# Mutations in a minibinder against a Liberibacter DUF2093 protein

The target is a DUF2093 domain-containing protein from Liberibacter.

Target sequence: MHDKTNENMDKAVLNYKDGEFEIILPGSYVICAISGERIPLDRLYYWSVDRREAYANAEMSLKAEKMRK

Starting binder sequence: SLLEEVEAQLIRMLDAAPAKSRGMSSREISRFFDDLRSEMEAKIRDLASKTDDSEDIAAAARFLLGRAAQMKRALLAQ

The predicted pose of the binder on its target:
Amino acid sequence: MHDKTNENMDKAVLNYKDGEFEIILPGSYVICAISGERIPLDRLYYWSVDRREAYANAEMSLKAEKMRK
Amino acid sequence: SLLEEVEAQLIRMLDAAPAKSRGMSSREISRFFDDLRSEMEAKIRDLASKTDDSEDIAAAARFLLGRAAQMKRALLAQ
């Protein structure tokens, strides 16, 4: 964060992989598929590769798993 | 239910992990998550000894242990 002025980016578009994600379109956050909450990329720890979804916390991640079965 | 109570405990352990591991080296993060996995497995094993709900236990264990592993890899990739 020391090289250049960063533009305040809107929602990011990510490619979710096992154990990591790739940035397709830069942005500052993604949306939790369950709660609709904004998730800053540096706090994104829960996602589904198969469903291509992000979750705000472990509770939302488990809720998504139970609701989709 | 007993399963739901254990799930809540595991969820709290997972959600606390980023803050507890902040500032750790990669080696320290790996050890932290190995310990976390062991604690989670112990709680799951204890639950399994108290109930016949093996299908639901196996599903919860697979999912939550998988989320812990995913978080570990995400933190190590930073």

Every structure and outcome here comes from prediction rather than measurement.

1. What does F63V do in the binder's third helix, where Phe63 rests against target Ser61, Leu62 and Glu65? The variant is a poorer predicted binder than the starting design, which is kept. No reliable bound arrangement emerges. Valine on its own probably covers too little of the patch around target Leu62.

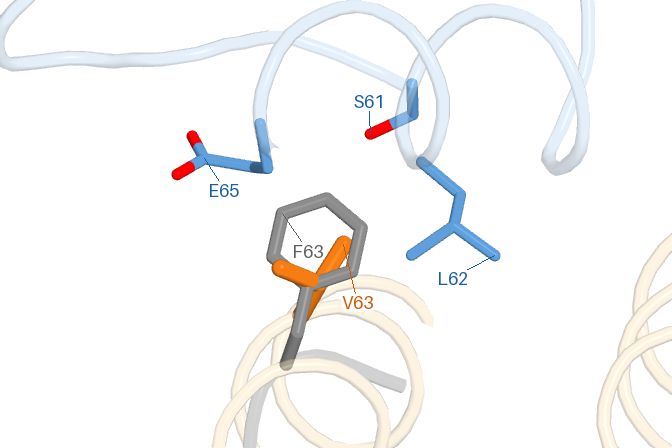
F63V beside target Ser61, Leu62 and Glu65, with the old side chain gray, the new one orange and target residues blue. Only one of the repeated predictions is pictured each time, with dashes for its possible hydrogen bonds; a bond that most other predictions lack is treated as absent in the text.

2. How do L14I and D15V fare in the first helix, where binder Leu14 and Asp15 both hydrogen-bond to target Tyr46 and touch Ala58? Together they are expected to reduce affinity and are dropped. The binder's placement becomes uncertain. Valine cannot make aspartate's side-chain hydrogen bonds, and both new residues are beta-branched, which helices disfavor, so either could be responsible.

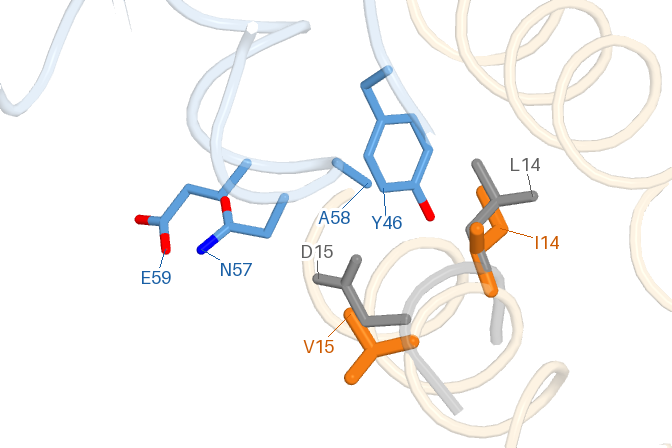
L14I and D15V with target Tyr46, Asn57, Ala58 and Glu59.

3. What if F63Q puts an amide where the binder's ring meets target Ser61, Leu62 and Glu65? This gives a poorer predicted binder than the start. Its contacts cannot be assigned with confidence, but polar glutamine is plausibly a weak partner for the target's leucine.

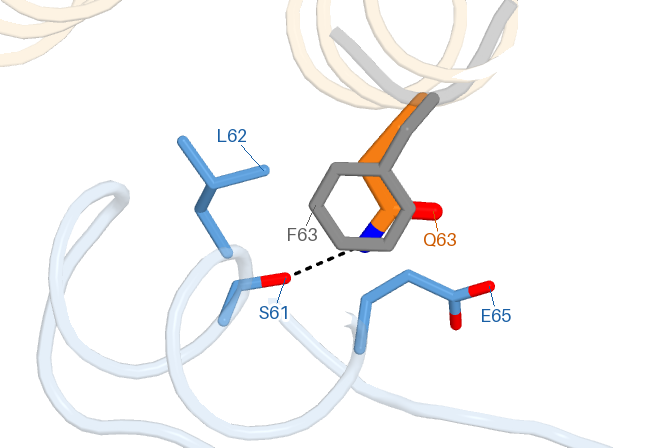
F63Q near target Ser61, Leu62 and Glu65.

4. Binder Gln70 lies against target Trp47 and hydrogen-bonds to its backbone, so what follows from Q70V? The mutation is expected to reduce affinity, and glutamine stays. The modelled complex is unreliable, perhaps because valine has neither the reach nor the polar group for that bond.

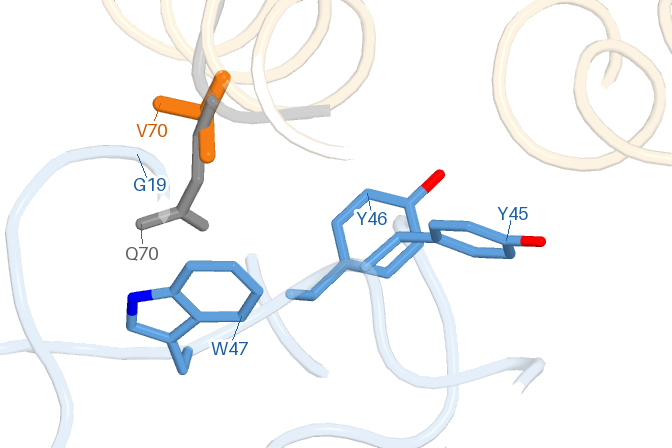
Q70V with target Gly19, Tyr45, Tyr46 and Trp47.

5. Does Q78K matter at the binder's tail, where Gln78 only grazes target Asp42 and Tyr45? Predicted binding is essentially unchanged, and the start remains the best design so far. Lysine grazes the same residues, while binder Arg67 loses its contact with target Tyr46. The tail seems too loosely engaged for an added charge to count.

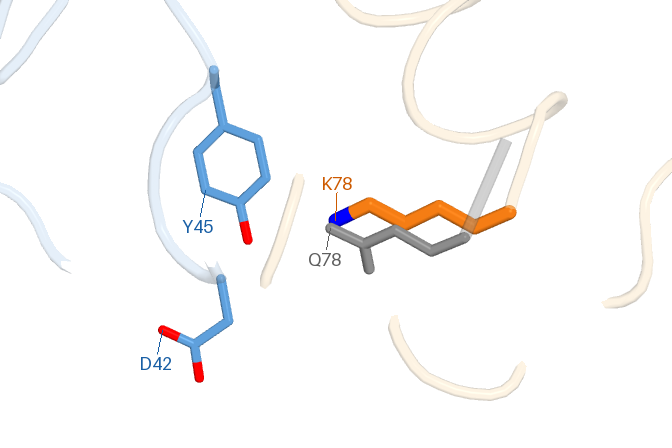
Q78K next to target Asp42 and Tyr45.

6. What happens when F63D sets an acid in place of the ring facing target Ser61, Leu62 and Glu65? The result is a poorer predicted binder, and it is set aside. No dependable complex is modelled. Aspartate removes nonpolar surface and may also be repelled by target Glu65.

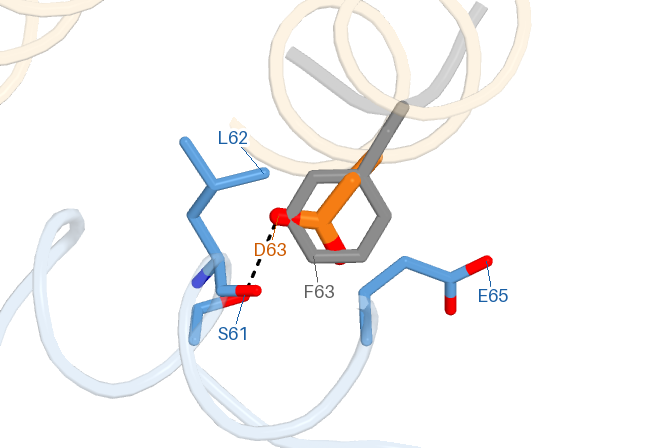
F63D alongside target Ser61, Leu62 and Glu65.

7. How does I11F affect the first helix, where binder Ile11 touches target Ala58 and Glu59? It is expected to enhance affinity greatly, and the variant becomes the best design so far. Phe11 keeps both contacts and also reaches target Leu62. A longer hydrophobic side chain probably fits against this target helix better than compact, branched isoleucine.

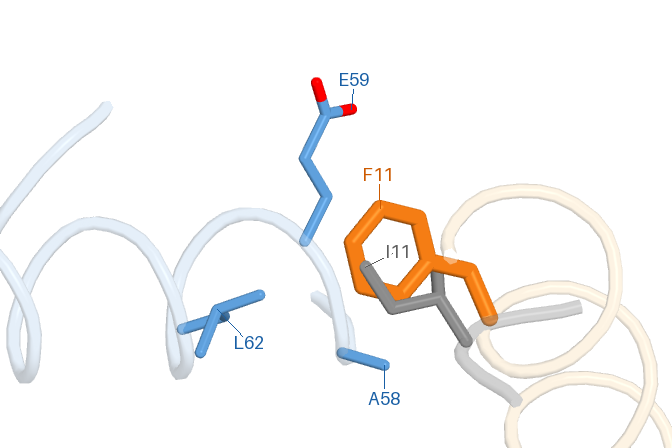
I11F with target Ala58, Glu59 and Leu62.

8. With Phe11 in place, binder Gln70 only brushes target Lys17, Gly19 and Trp47, so what does Q70Y do? It makes a far poorer predicted binder and is discarded. The binder no longer settles into a credible position. Glutamine's light contacts do not explain so large a loss, though the site may lack room for a rigid ring.

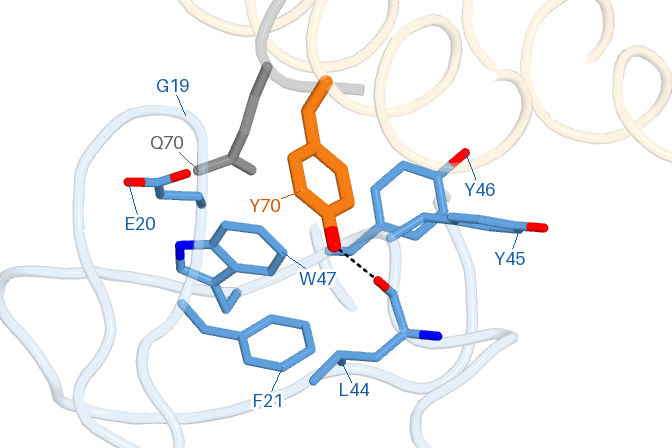
Q70Y among target Gly19, Phe21, Tyr45, Tyr46 and Trp47.

9. What comes of pairing A59M with F63V, when binder Ala59 has no consistent partner and Phe63 meets target Ser61, Leu62 and Glu65? The variant is a better predicted binder, and both mutations are carried forward. Met59 reaches target Glu65 and Lys66, Val63 retains Leu62 and Glu65, and binder Arg67 gains packing and a hydrogen bond with target Ser61. Methionine may supply coverage that valine lacks. However, A59M is not tested alone, and Phe11, absent from the first F63V variant, could also make valine tolerable.

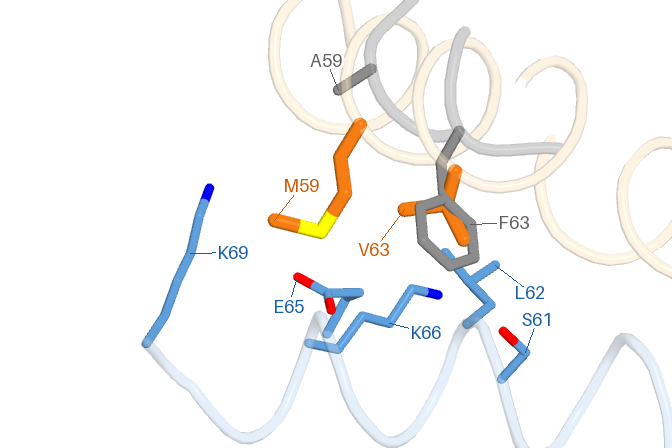
A59M and F63V with target Ser61, Leu62, Glu65, Lys66 and Lys69.

10. What is the combined effect of F11L, L64W and R67D? Binder Phe11 touches target Ala58, Glu59 and Leu62, binder Leu64 also meets Leu62, and binder Arg67 engages target Tyr46 and Ser61. The trio is expected to reduce affinity sharply and is not kept. Leu11 loses Leu62, Trp64 keeps it, and Asp67 still hydrogen-bonds to Ser61. Binder Gln70 gains hydrogen bonds, but binder Leu14 and Asp15 lose their backbone hydrogen bonds with target Tyr46. The first helix may sit less well, though no single mutation can be blamed.

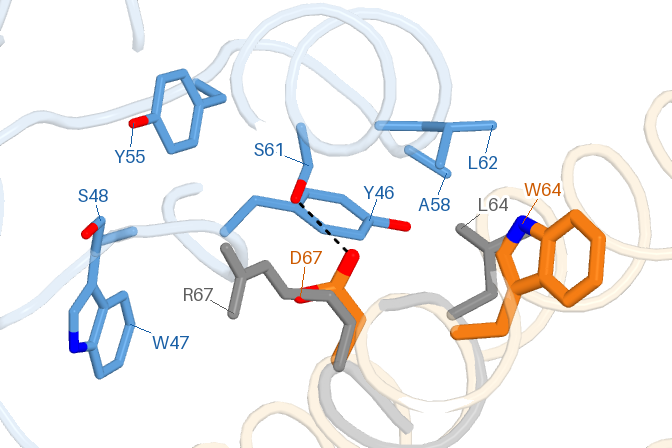
L64W and R67D with target Tyr46, Trp47, Ala58, Ser61 and Leu62.

11. How do E7L and F11R fare, given that binder Glu7 forms a salt bridge with target Lys66 and both old residues touch target Leu62? The variant is a far poorer predicted binder and is dropped. Its position on the target is uncertain. Leucine cannot form the salt bridge, and arginine brings charge to a largely nonpolar contact, so either may contribute.

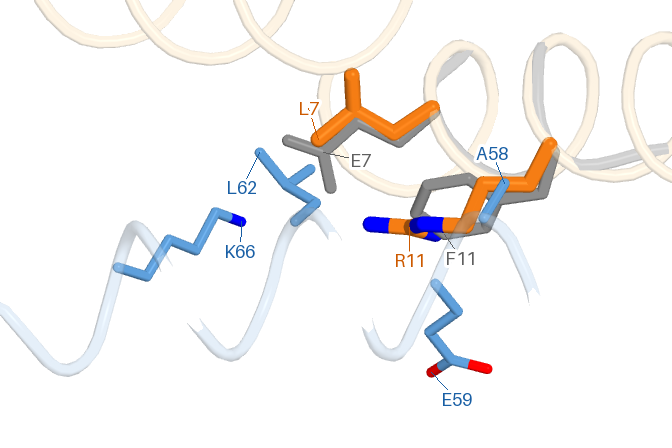
E7L and F11R, laid onto the earlier design's pose, with target Ala58, Glu59, Leu62 and Lys66.

12. What does L14Y do where binder Leu14 nestles against target Tyr46 and Ala58, with a backbone hydrogen bond to the former? It is expected to reduce affinity greatly, so leucine stays. No trustworthy complex results. Since tyrosine leaves the backbone chemistry intact, its larger, polar-tipped ring is the likely misfit.

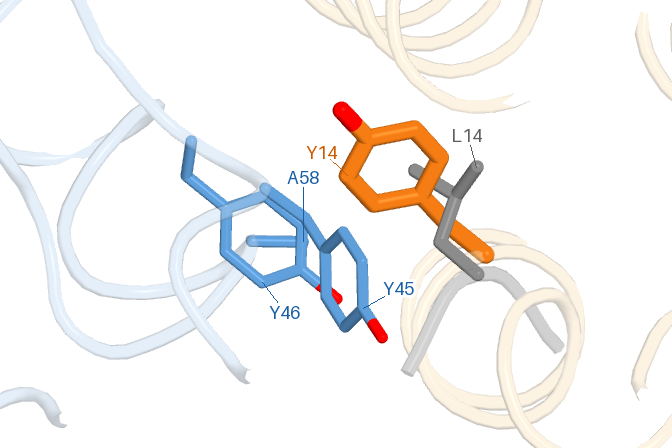
L14Y beside target Tyr45, Tyr46 and Ala58.

13. What happens with M71W, R73D and A74N together? Binder Met71 lies on target Tyr45 and Tyr46, binder Arg73 forms a salt bridge with target Asp18, and binder Ala74 skims target Gly19 and Trp47. This is a much poorer predicted binder, and none of the mutations is retained. The new contacts are unresolved. Charge repulsion from target Asp18 is a plausible cause, as is crowding by tryptophan or a polar asparagine beside the target's rings.

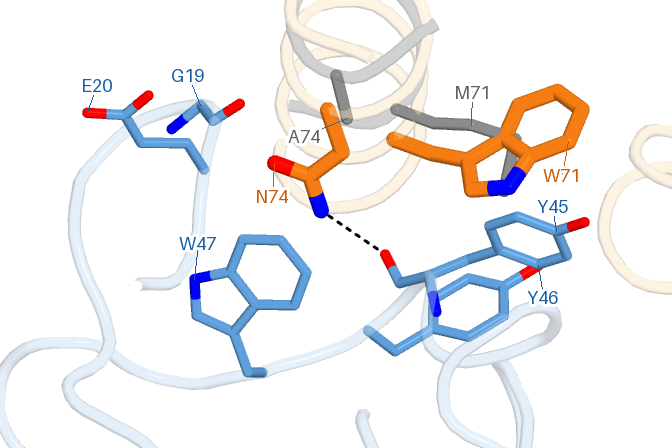
M71W and A74N with target Gly19, Glu20, Tyr45, Tyr46 and Trp47.

14. What does A74L alone do, where the binder's alanine scarcely reaches target Gly19 and Trp47? It is expected to enhance affinity and joins the best design so far. Leu74 lies against target Tyr45 and Trp47, and its backbone hydrogen-bonds to that of Gly19. Binder Gln70 also gains a hydrogen bond to target Trp47. Leucine probably fills space beside the aromatic rings that alanine leaves open.

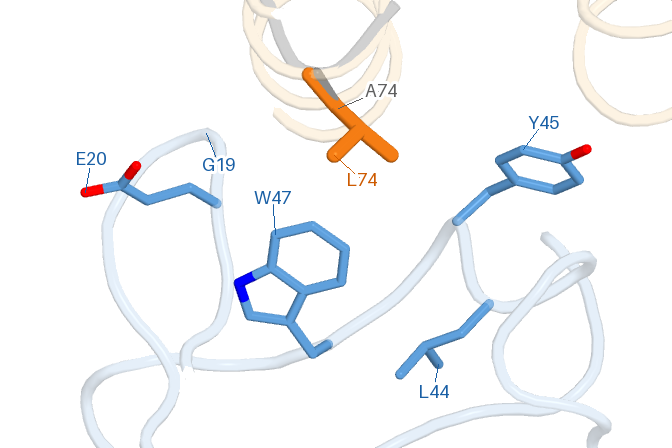
A74L near target Gly19, Glu20, Leu44, Tyr45 and Trp47.

15. How does the design respond to F11R, D15L and V63Y? Binder Phe11 and Val63 both touch target Leu62 and its neighbors, while binder Asp15 hydrogen-bonds to target Tyr46 and the Ala58 backbone. The variant is a far poorer predicted binder and is set aside. It has no well-defined placement. Arginine at 11 and the loss of Asp15 each echo an earlier unfavorable combination, but neither is isolated, and tyrosine might crowd binder Met59.

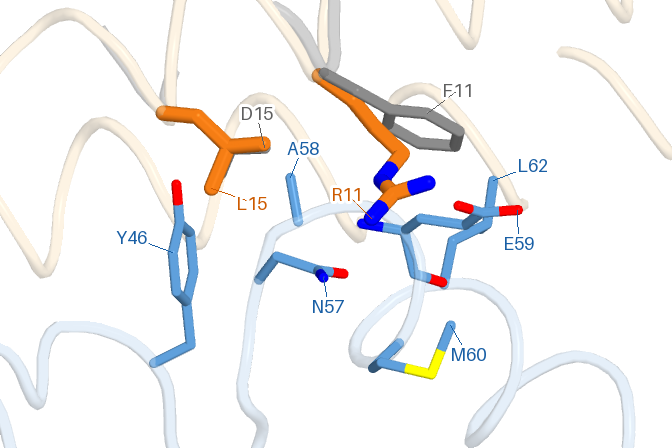
F11R and D15L, laid onto the earlier design's pose, with target Tyr46, Asn57, Ala58, Glu59 and Leu62.

16. What do R67Q, R73K and L74F do together? Binder Arg67 touches target Tyr46 and hydrogen-bonds to Ser61, binder Arg73 pairs with target Asp18, and binder Leu74 meets target Gly19, Tyr45 and Trp47. They give a better predicted binder, and all are kept. Gln67 still touches Tyr46 and Ser61 but bonds to the target's Trp47 backbone, while Lys73 preserves the salt bridge. Phe74 spreads across target Gly19, Phe21, Tyr45 and Trp47, although the Gly19 hydrogen bond disappears and binder Met71 loses Tyr45. Broader aromatic packing may help, but the credit belongs to the set.

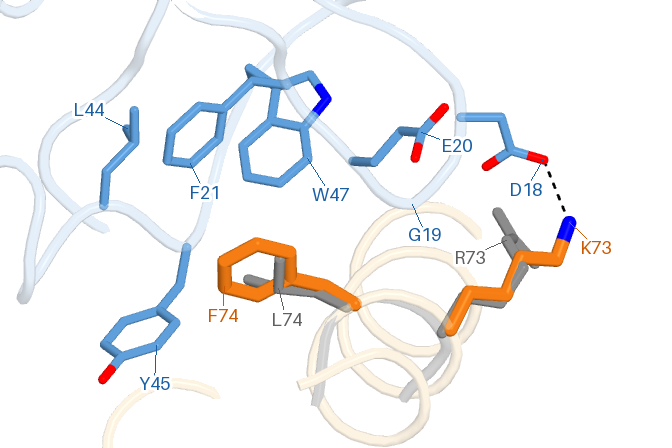
R73K and L74F with target Asp18, Gly19, Phe21, Tyr45 and Trp47.

17. What does F11M change, where binder Phe11 covers target Ala58, Glu59 and Leu62? Expected affinity is about the same, and phenylalanine stays. Met11 keeps Ala58 and Glu59, but it and binder Met59 and Ala60 all lose touch with target Leu62. This suggests that a long hydrophobic side chain matters more at 11 than a ring or the Leu62 contact itself.

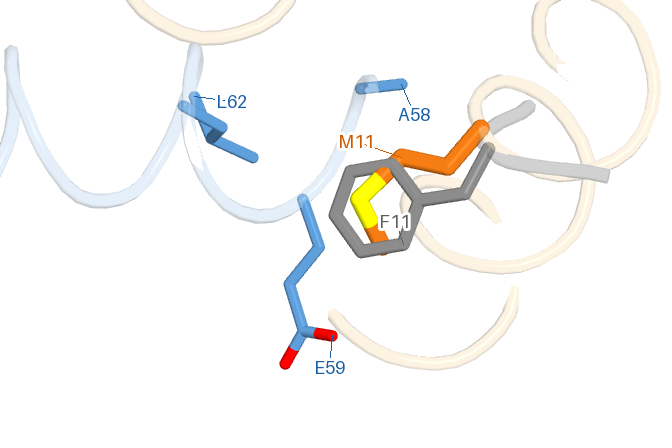
F11M beside target Ala58, Glu59 and Leu62.

The best design overall is variant 16, which carries I11F, A59M, F63V, R67Q, R73K and A74F. It is a far better predicted binder than the start, with a confidently modelled interface.

Final binder sequence: SLLEEVEAQLFRMLDAAPAKSRGMSSREISRFFDDLRSEMEAKIRDLASKTDDSEDIAMAARVLLGQAAQMKKFLLAQ

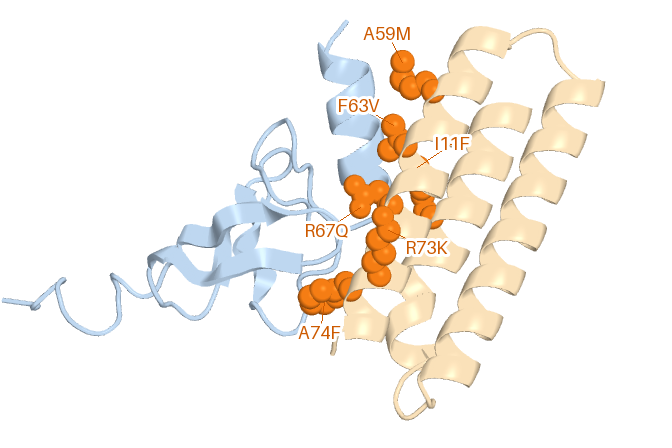
The whole final complex, with the target pale blue, the binder pale orange and side chains that differ from the start as orange spheres.

Against the target helix spanning Ala58 to Lys66, the predictions favor hydrophobic coverage: phenylalanine or methionine at binder position 11, and Met59 paired with Val63. Around target Tyr45, Tyr46 and Trp47, they favor binder Leu14, Met71 and a large hydrophobic residue at 74, either leucine or, alongside Gln67 and Lys73, phenylalanine. The preferred design also has hydrogen bonds from binder Asp15, Gln67 and Gln70, an acid at 7 opposite target Lys66, and a base at 73 opposite target Asp18.

The predictions disfavor tyrosine at binder position 14, valine or tyrosine at 70, and valine, glutamine or aspartate at 63 as a lone change to the start. Arginine at 11, aspartate at 67 or 73, and nonpolar replacements at 7 or 15 also look risky, though that evidence comes only from combined mutations.